Engineer: Our target is a DUF4431 domain-containing protein from Paraburkholderia. The site is a helix with neighbouring loop and strand segments, and the binder is an antibody Fv.

Target sequence: MKQTGLFLLLAASAVTAQAQSCPHGSPVRVTGDVPAAISYDMFTRLYPLKADVLARMAAAQQVTMIHDGTVLCTIDDDGVPSPDAVLVAGPQGRMNYWLSRAAVQPLRQ

Starting Fv: VH: EVQLVESGGGLVQPGGSLRLSCAASGFTLNTGVINWVRQAPGKGLEWVSWILLAFDYTEYADSVKGRFTISRDNAKNSLSLQMNSLRDEDTAVYYCARFILGGMPDEEDVWGQGTTVTVSS VL: DIQMTQSPSSVSASVGDRVTITCRASQGISDFLAWYQQKPGKAPKFLIYAASFLDSGVPSRFSGSGSGTDFTLTISSLQPEDFATYYCLQDYDLLFTFGGGTKVEIK

The two are predicted to dock like this:
């Protein structure tokens, strides 16, 4: 089956991922399509979201979009008592991303 | 020369559906934000929706959310606006447009000529 | 939603007059404000971004100012080709909003 990002966005949701085994952190599910930054510094510049900032950072490859329902493993948080951001392993485990803690839902193991 | 050209407008009954197209020439629809803007007869401009092309990330005005959907046809270098559950107040000229959003200094503001949608009994 | 209140809704002026158009945002939008010109039967034409920066090719008689909630577009010496409707647009949040428009008519 031919797959495009457009089909995923238009066909509503491809459901799928069950709780994954996370060797280091905990599984979380992303709620809504959420921008995720390649560094904490970029994360702090990205929020609160504005269309022009998001477009510029996307063109510069400083941000990616994580789709609703994606399950990812946490690695770390921003180190404060009430974290605003979490660091997650990317889908293929090659890149890590910072995203809003409000955009993730913990999964029970 | 960069252009956006809308098509697909027409007459439709309330509750009906229509699919508009926005075709780009002179550039590839791969980066930036493309907007849909409408103008009812004798009225002002109303923003409808945009798509962030890098990720197909979309936002919609509350008046159309859940009824309108932007999609992309990379083979035709175009976007579509699927409009469902149409109402009399959706009657307008529909424009697609690339706004300059401050981060793209070497791009220009591009508007299509518009396509007319008439929703009437 | 951020609401944009534009005034006046219309103005009659003579060639050479100074014309001032205002937009007021329902909340602070910094300088995330654009101005557009639209002539009858035509698509809108971009004039000003970031409240005050003229687009390439826009005559210097056009100027924009303001920040926060109150913004103005000024035409310092109205020309016959400036007879049009003018709109402000906020792009501060993810849901863009146009002002209601100001029709500039020649006396």
């Amino acid at each position: 089956m031919k797959q495009t990002g457009l089909f995923l966005l238009l066909a509503a949701s491809a459901v799928t991922a069950q709780a994954q085994s996370c060797p280091h952190g905990s599984p979380v599910r992303v709620t809504g399509d959420v921008p995720a930054a390649i560094s904490y510094d970029m994360f702090t510049r990205l929020y609160p979201l504005k269309a022009d900032v998001l477009a510029r950072m996307a063109a510069a490859q400083q941000v990616t979009m994580i789709h609703d329902g994606t399950v990812l493993c946490t690695i770390d948080d921003d180190g404060v008592p009430s974290p605003d951001a979490v660091l997650v392993a990317g889908p293929q485990g090659r890149m890590n991303y910072w995203l809003s803690r409000a955009a993730v839902q913990p999964l029970r193991q | 020369e960069v252009q956006l050209v809308e098509s697909g407008g027409g007459l439709v009954q309330p509750g009906g559906s229509l699919r508009l197209s926005c075709a780009a020439s002179g550039f590839t629809l791969n980066t930036g934000v493309i907007n849909w803007v409408r103008q009812a007869p004798g009225k002002g401009l109303e923003w409808v929706s945009w798509i962030l092309l890098a990720f197909d990330y979309t936002e919609y005005a509350d008046s159309v959310k859940g009824r309108f959907t932007i999609s992309r046809d990379n083979a035709k270098n175009s976007l579509s606006l699927q409009m469902n559950s149409l109402r009399d107040e959706d009657t307008a000229v529909y424009y697609c447009a690339r706004f300059i959003l401050g981060g793209m200094p070497d791009e220009e503001d591009v508007w299509g000529q518009g396509t007319t949608v008439t929703v009437s009994s | 939603d951020i609401q944009m209140t534009q005034s006046p809704s219309s103005v009659s002026a003579s060639v050479g007059d100074r014309v001032t158009i205002t937009c007021r945002a329902s909340q602070g939008i910094s300088d995330f404000l654009a101005w557009y010109q639209q002539k009858p039967g035509k698509a809108p034409k971009f004039l000003i971004y970031a409240a005050s920066f003229l687009d390439s090719g826009v005559p210097s008689r056009f100027s924009g100012s303001g920040s926060g909630t109150d913004f103005t577009l000024t035409i310092s010496s109205l020309q016959p080709e400036d007879f049009a409707t003018y709109y402000c647009l906020q792009d501060y949040d993810l849901l863009f909003t146009f002002g209601g428009g100001t029709k500039v008519e020649i006396k």

How do they fit together?

Analyst: Every structure and outcome here is computed; none is measured. H: and L: mark the antibody's heavy and light chains, unprefixed residues are the target's, and numbering runs sequentially along each chain. CDR-H2 lies across the helix and the strand from Val63 to Met65, CDR-H3 meets Asp52, and the light chain gathers around Lys50.

Engineer: What does L:Phe32→Tyr do in CDR-L1?

Analyst: This mutant is predicted to bind better and becomes the current lead. The ring still rests against Lys50 and now reaches Asp52. Its added hydroxyl plausibly suits this charged patch.

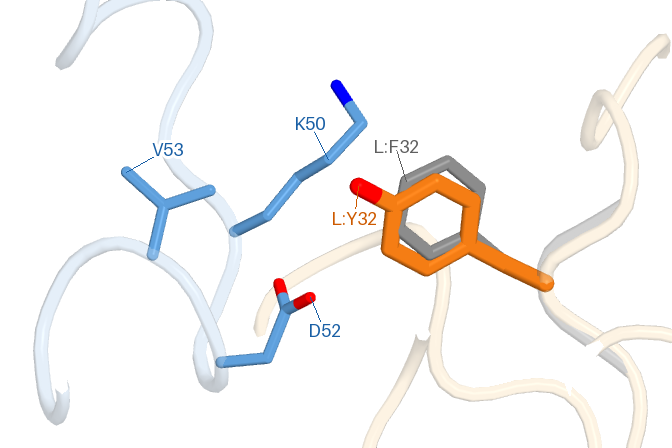
L:Phe32→Tyr near Lys50, Asp52 and Val53, with the old binder overlaid on the new pose, the old side chain gray, the new one orange and target residues blue. These views use one predicted model apiece and draw its polar contacts as dashes; the text counts only contacts that most of the models share.

Engineer: And H:Phe55→Gly with H:Leu101→Thr?

Analyst: The pair is expected to hurt. In CDR-H2, H:Phe55 covers Ala58, Val63, Thr64 and Met65, whereas glycine offers only a backbone hydrogen bond to His67. In CDR-H3, threonine gives up leucine's hold on Ala51 and Asp52. The pose shifts, bringing H:Ile100 onto those two residues while H:Met104 leaves Asp52. Lost nonpolar surface probably matters, though either swap could be responsible.

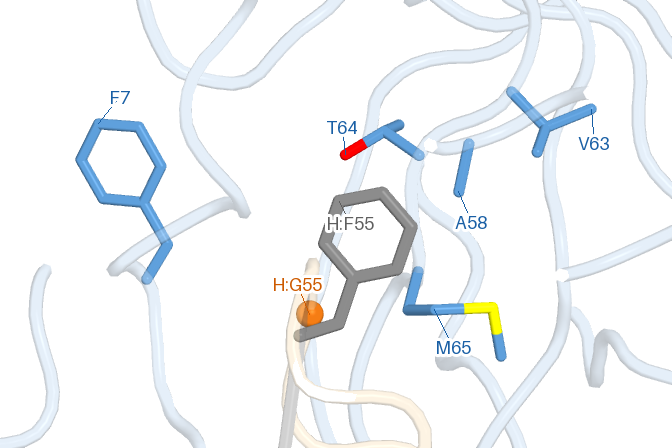
H:Phe55→Gly beside Ala58, Val63, Thr64 and Met65.

Engineer: What about L:Tyr32→Ile?

Analyst: It is predicted to bind far worse. Tyrosine lies against Lys50 and Asp52, but with isoleucine no reliable pose emerges. A shorter, branched hydrocarbon may fit that charged surface poorly, although there are no new contacts to confirm this.

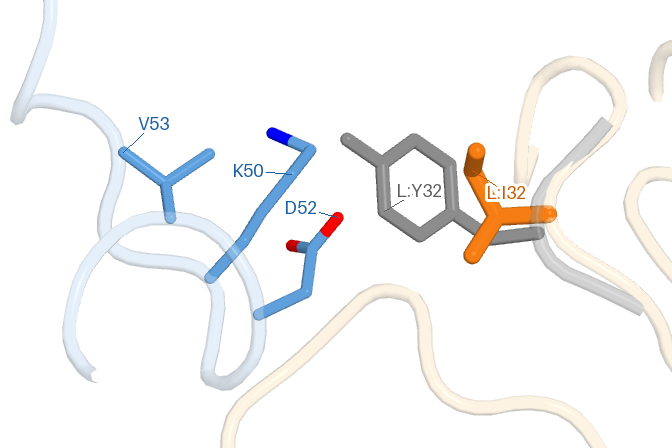
L:Tyr32→Ile overlaid on the earlier pose, near Lys50, Asp52 and Val53.

Engineer: How does H:Leu52→Pro fare with H:Leu101→Asn?

Analyst: The predicted effect is strongly negative. In the current lead, H:Leu52 sits on Leu54 and Ala55, and H:Leu101 on Ala51 and Asp52, so both swaps alter residues holding the helix. The mutant cannot be placed with confidence. Proline might distort CDR-H2 and asparagine might be too polar, but their effects cannot be separated.

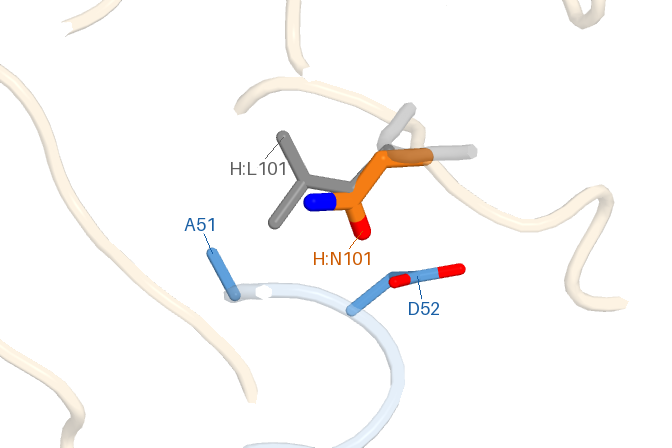
H:Leu101→Asn overlaid on the earlier pose, beside Ala51 and Asp52.

Engineer: Suppose we combine H:Phe55→Trp and L:Tyr32→Glu.

Analyst: Predicted binding is about the same, so the current lead stays. Tryptophan keeps phenylalanine's contacts and adds Leu54. Glutamate replaces tyrosine's packing with a negative charge near the likewise negative Asp52, and H:Leu101 slips off Ala51. A gain may offset a loss, or both swaps may matter little.

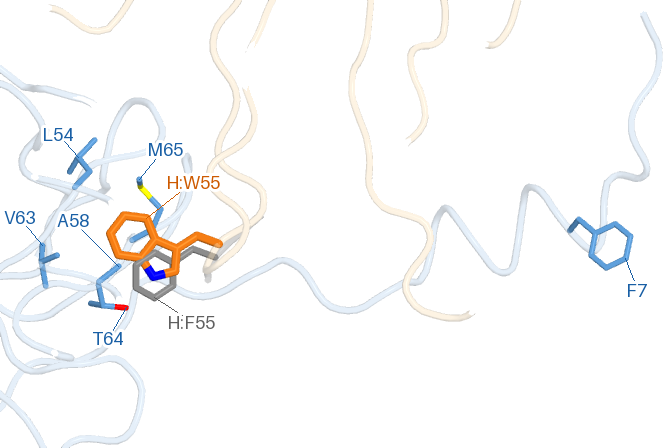
H:Phe55→Trp among Leu54, Ala58, Val63, Thr64 and Met65.

Engineer: What happens with L:Tyr92→Leu in CDR-L3?

Analyst: That swap is expected to hurt. Tyrosine lies along Lys50, while leucine touches Pro48 instead, and both H:Met104 and L:Tyr32 lose Asp52. The likely cost is letting go of the lysine and loosening the neighbouring contacts.

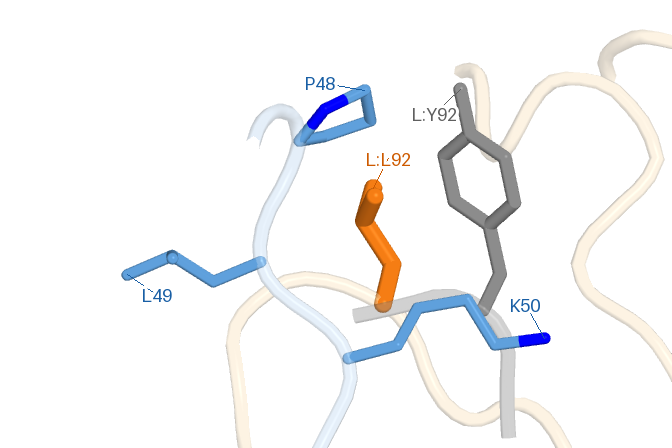
L:Tyr92→Leu next to Pro48, Leu49 and Lys50.

Engineer: And H:Tyr57→Val together with L:Asp93→Arg?

Analyst: This mutant is predicted to bind much worse, with no dependable pose. H:Tyr57 in CDR-H2 spans Asp33, Leu54 and Met65, a reach valine probably cannot match. L:Asp93 in CDR-L3 only grazes Leu49, but reversing its charge could contribute too.

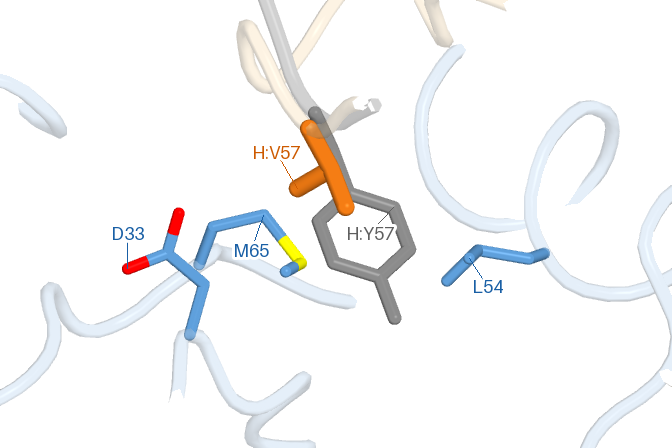
H:Tyr57→Val overlaid on the earlier pose, with Asp33, Leu54 and Met65.

Engineer: What does H:Val33→Phe do in CDR-H1?

Analyst: It is expected to hurt badly. Valine just brushes Ala51 and Ala55, and with phenylalanine the binder's placement becomes uncertain. The space facing these alanines is probably too tight for a ring.

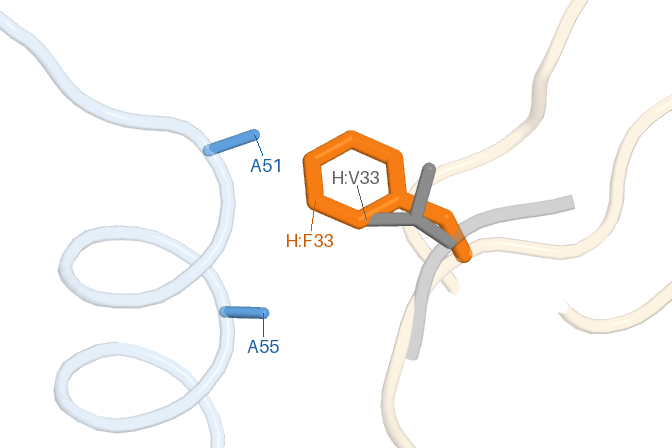
H:Val33→Phe opposite Ala51 and Ala55.

Engineer: How about H:Phe55→Ile?

Analyst: The predicted effect is positive, and the swap joins L:Tyr32 in the current lead. Isoleucine gives up Val63 but keeps Ala58, Thr64 and Met65. Meanwhile H:Leu52 and H:Ala54 both reach Ala58, and H:Tyr57 trades Asp33 for Pro35. A more compact hydrophobic side chain seems to let the rest of CDR-H2 settle against the helix.

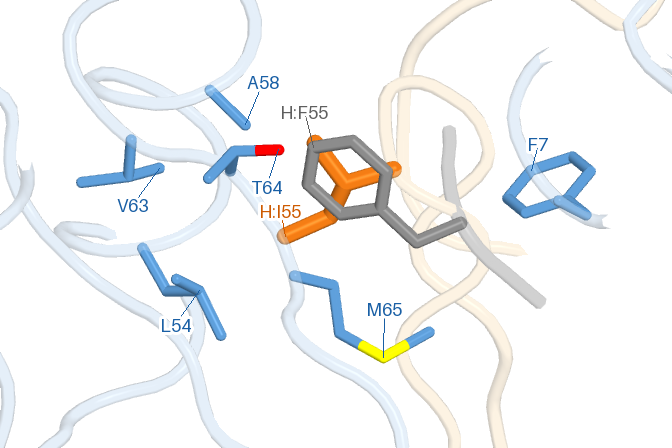
H:Phe55→Ile among Leu54, Ala58, Val63, Thr64 and Met65.

Engineer: What comes of H:Val33→Ile with L:Phe53→Asn?

Analyst: The mutant is predicted to bind better, so both swaps enter the current lead. Where valine only skims Ala55, isoleucine nestles against Ala51 and Ala55, and the H:Gly103 backbone gains a hydrogen bond to Arg56. In CDR-L2, neither L:Phe53 nor L:Asn53 touches the target consistently. Isoleucine's extra carbon may fill a small gap, but neither swap appears alone, so the credit stays with the pair.

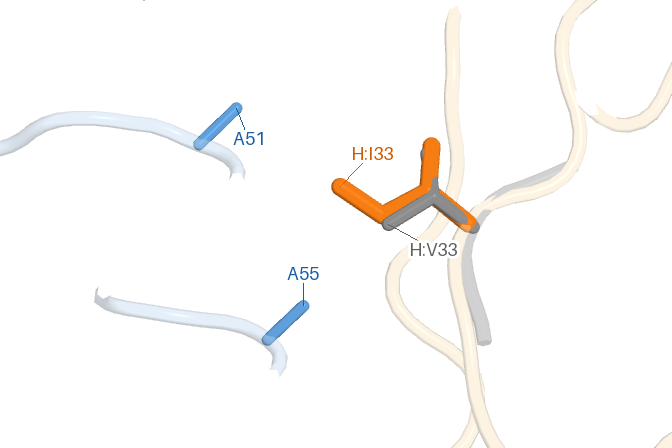
H:Val33→Ile opposite Ala51 and Ala55.

Engineer: And H:Leu52→Phe plus L:Leu94→Tyr?

Analyst: The predicted effect is sharply negative. H:Leu52 fits against Leu54, Ala55 and Ala58, and L:Leu94 in CDR-L3 against Leu49, Lys50 and Ala51. With rings in both places there is no trustworthy pose. Crowding at either position is a reasonable guess.

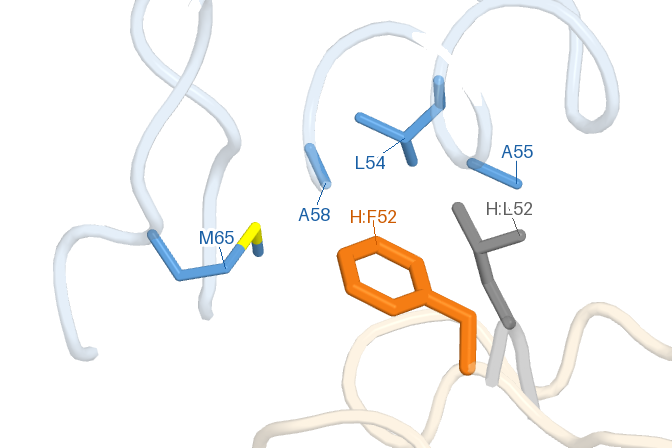
H:Leu52→Phe near Leu54, Ala55, Ala58 and Met65.

Engineer: What about H:Tyr57→Phe with L:Phe96→Val?

Analyst: Together they are expected to hurt. H:Phe57 retains tyrosine's contacts with Pro35, Leu54 and Met65, but in CDR-L3 valine no longer reaches Ala51 as L:Phe96 does. That points toward the light-chain swap, without excluding a role for the missing hydroxyl.

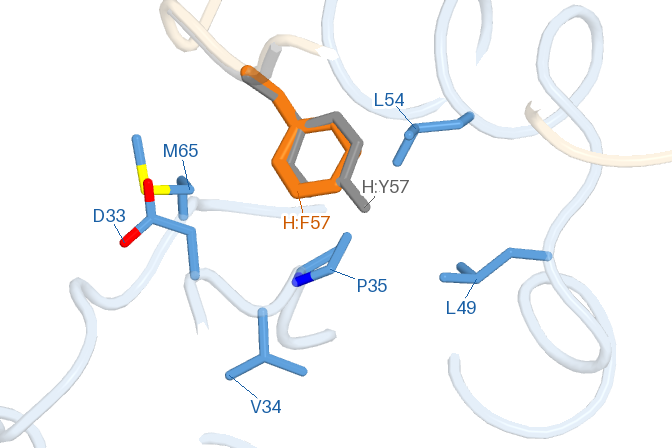
H:Tyr57→Phe with Asp33, Pro35, Leu54 and Met65 nearby.

Engineer: How do H:Phe99→Leu and L:Tyr92→Asn fare?

Analyst: Their predicted effect is roughly neutral, and neither is kept. Neither H:Phe99 nor its replacement in CDR-H3 makes lasting contact with the target. Asparagine replaces tyrosine's packing against Lys50 with hydrogen bonds to it, including through the backbone, while L:Leu94 loses Ala51. Polar bonding to the lysine may stand in for the ring, something leucine's side chain cannot offer.

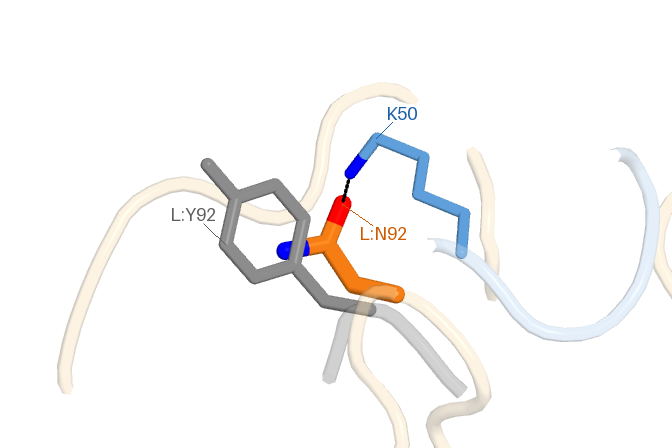
L:Tyr92→Asn beside Lys50.

Engineer: Suppose we pair H:Tyr57→Met with L:Leu94→Trp.

Analyst: That mutant is predicted to bind far worse. Methionine keeps Pro35 and Met65 but exchanges Leu54 for Val34. Tryptophan keeps Leu49 and reaches Leu54, abandoning Lys50 and Ala51. H:Leu101 also loses Ala51, although H:Thr31 picks up Ala59. The bulky indole may disrupt the fit around Ala51, and removing the H:Tyr57 ring may add to the cost.

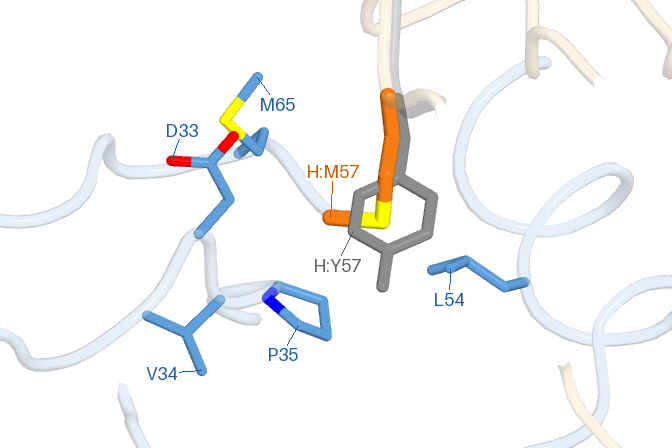
H:Tyr57→Met near Val34, Pro35, Leu54 and Met65, with the old binder overlaid on the new pose.

Engineer: What does H:Ile55→Thr do?

Analyst: Its predicted effect is negative. Threonine holds Thr64 but releases Ala58 and Met65. H:Thr31 gains Ala59, while the hydrogen bond from H:Gly103 to Arg56 disappears. Isoleucine and threonine branch alike, so the loss probably reflects smaller size and greater polarity.

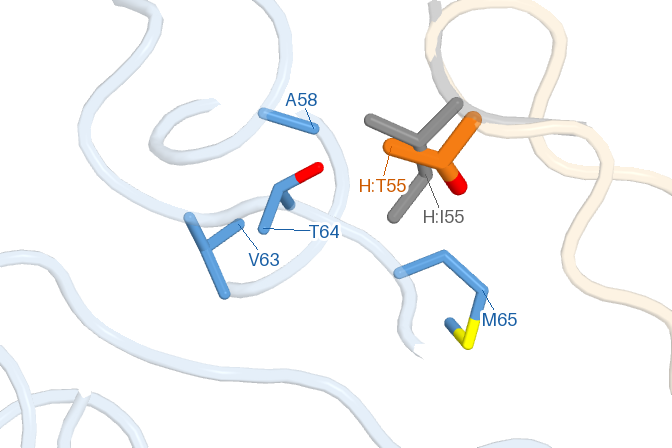
H:Ile55→Thr beside Ala58, Val63, Thr64 and Met65.

Engineer: Which design comes out best overall?

Analyst: The one carrying H:Val33→Ile, H:Phe55→Ile, L:Phe32→Tyr and L:Phe53→Asn. It is predicted to bind far better than the start, with a confidently modelled interface.

Its sequence: VH: EVQLVESGGGLVQPGGSLRLSCAASGFTLNTGIINWVRQAPGKGLEWVSWILLAIDYTEYADSVKGRFTISRDNAKNSLSLQMNSLRDEDTAVYYCARFILGGMPDEEDVWGQGTTVTVSS VL: DIQMTQSPSSVSASVGDRVTITCRASQGISDYLAWYQQKPGKAPKFLIYAASNLDSGVPSRFSGSGSGTDFTLTISSLQPEDFATYYCLQDYDLLFTFGGGTKVEIK

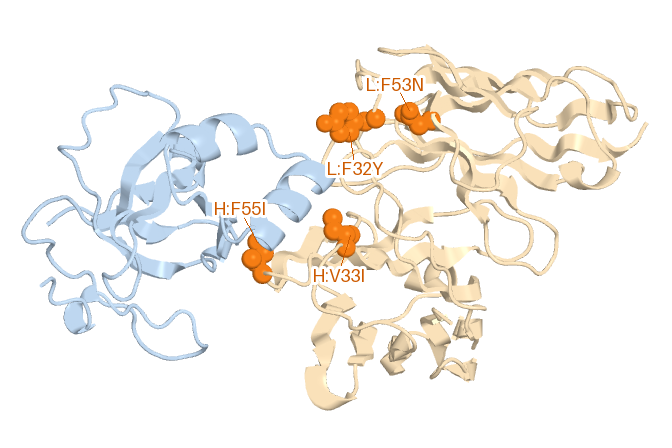
The whole final complex, with the target pale blue, the binder pale orange and side chains that differ from the start as orange spheres.

Engineer: So what does this target want from a binder?

Analyst: The predictions favor closely fitted hydrophobic side chains over the helix face of Ala51, Leu54, Ala55 and Ala58. That means medium aliphatics at H:Ile33, H:Leu52, H:Leu101 and L:Leu94, with the rings of H:Trp50 and L:Phe96 against Ala51. H:Ile55 and H:Tyr57 extend this cover to Met65. At the charged edge, they favor L:Tyr32 against Lys50 and Asp52, L:Tyr92 or perhaps a hydrogen-bonding substitute on Lys50, and the H:Gly103 backbone bonding to Asp52 and Arg56.

They disfavor phenylalanine in place of H:Ile33, a small or polar replacement for H:Ile55, and branched hydrocarbons in place of L:Tyr32 or L:Tyr92. Less certainly, because the swaps come in pairs, they argue against rings replacing H:Leu52 or L:Leu94, proline replacing H:Leu52, polar residues replacing H:Leu101, and removing the ring of H:Tyr57 or L:Phe96.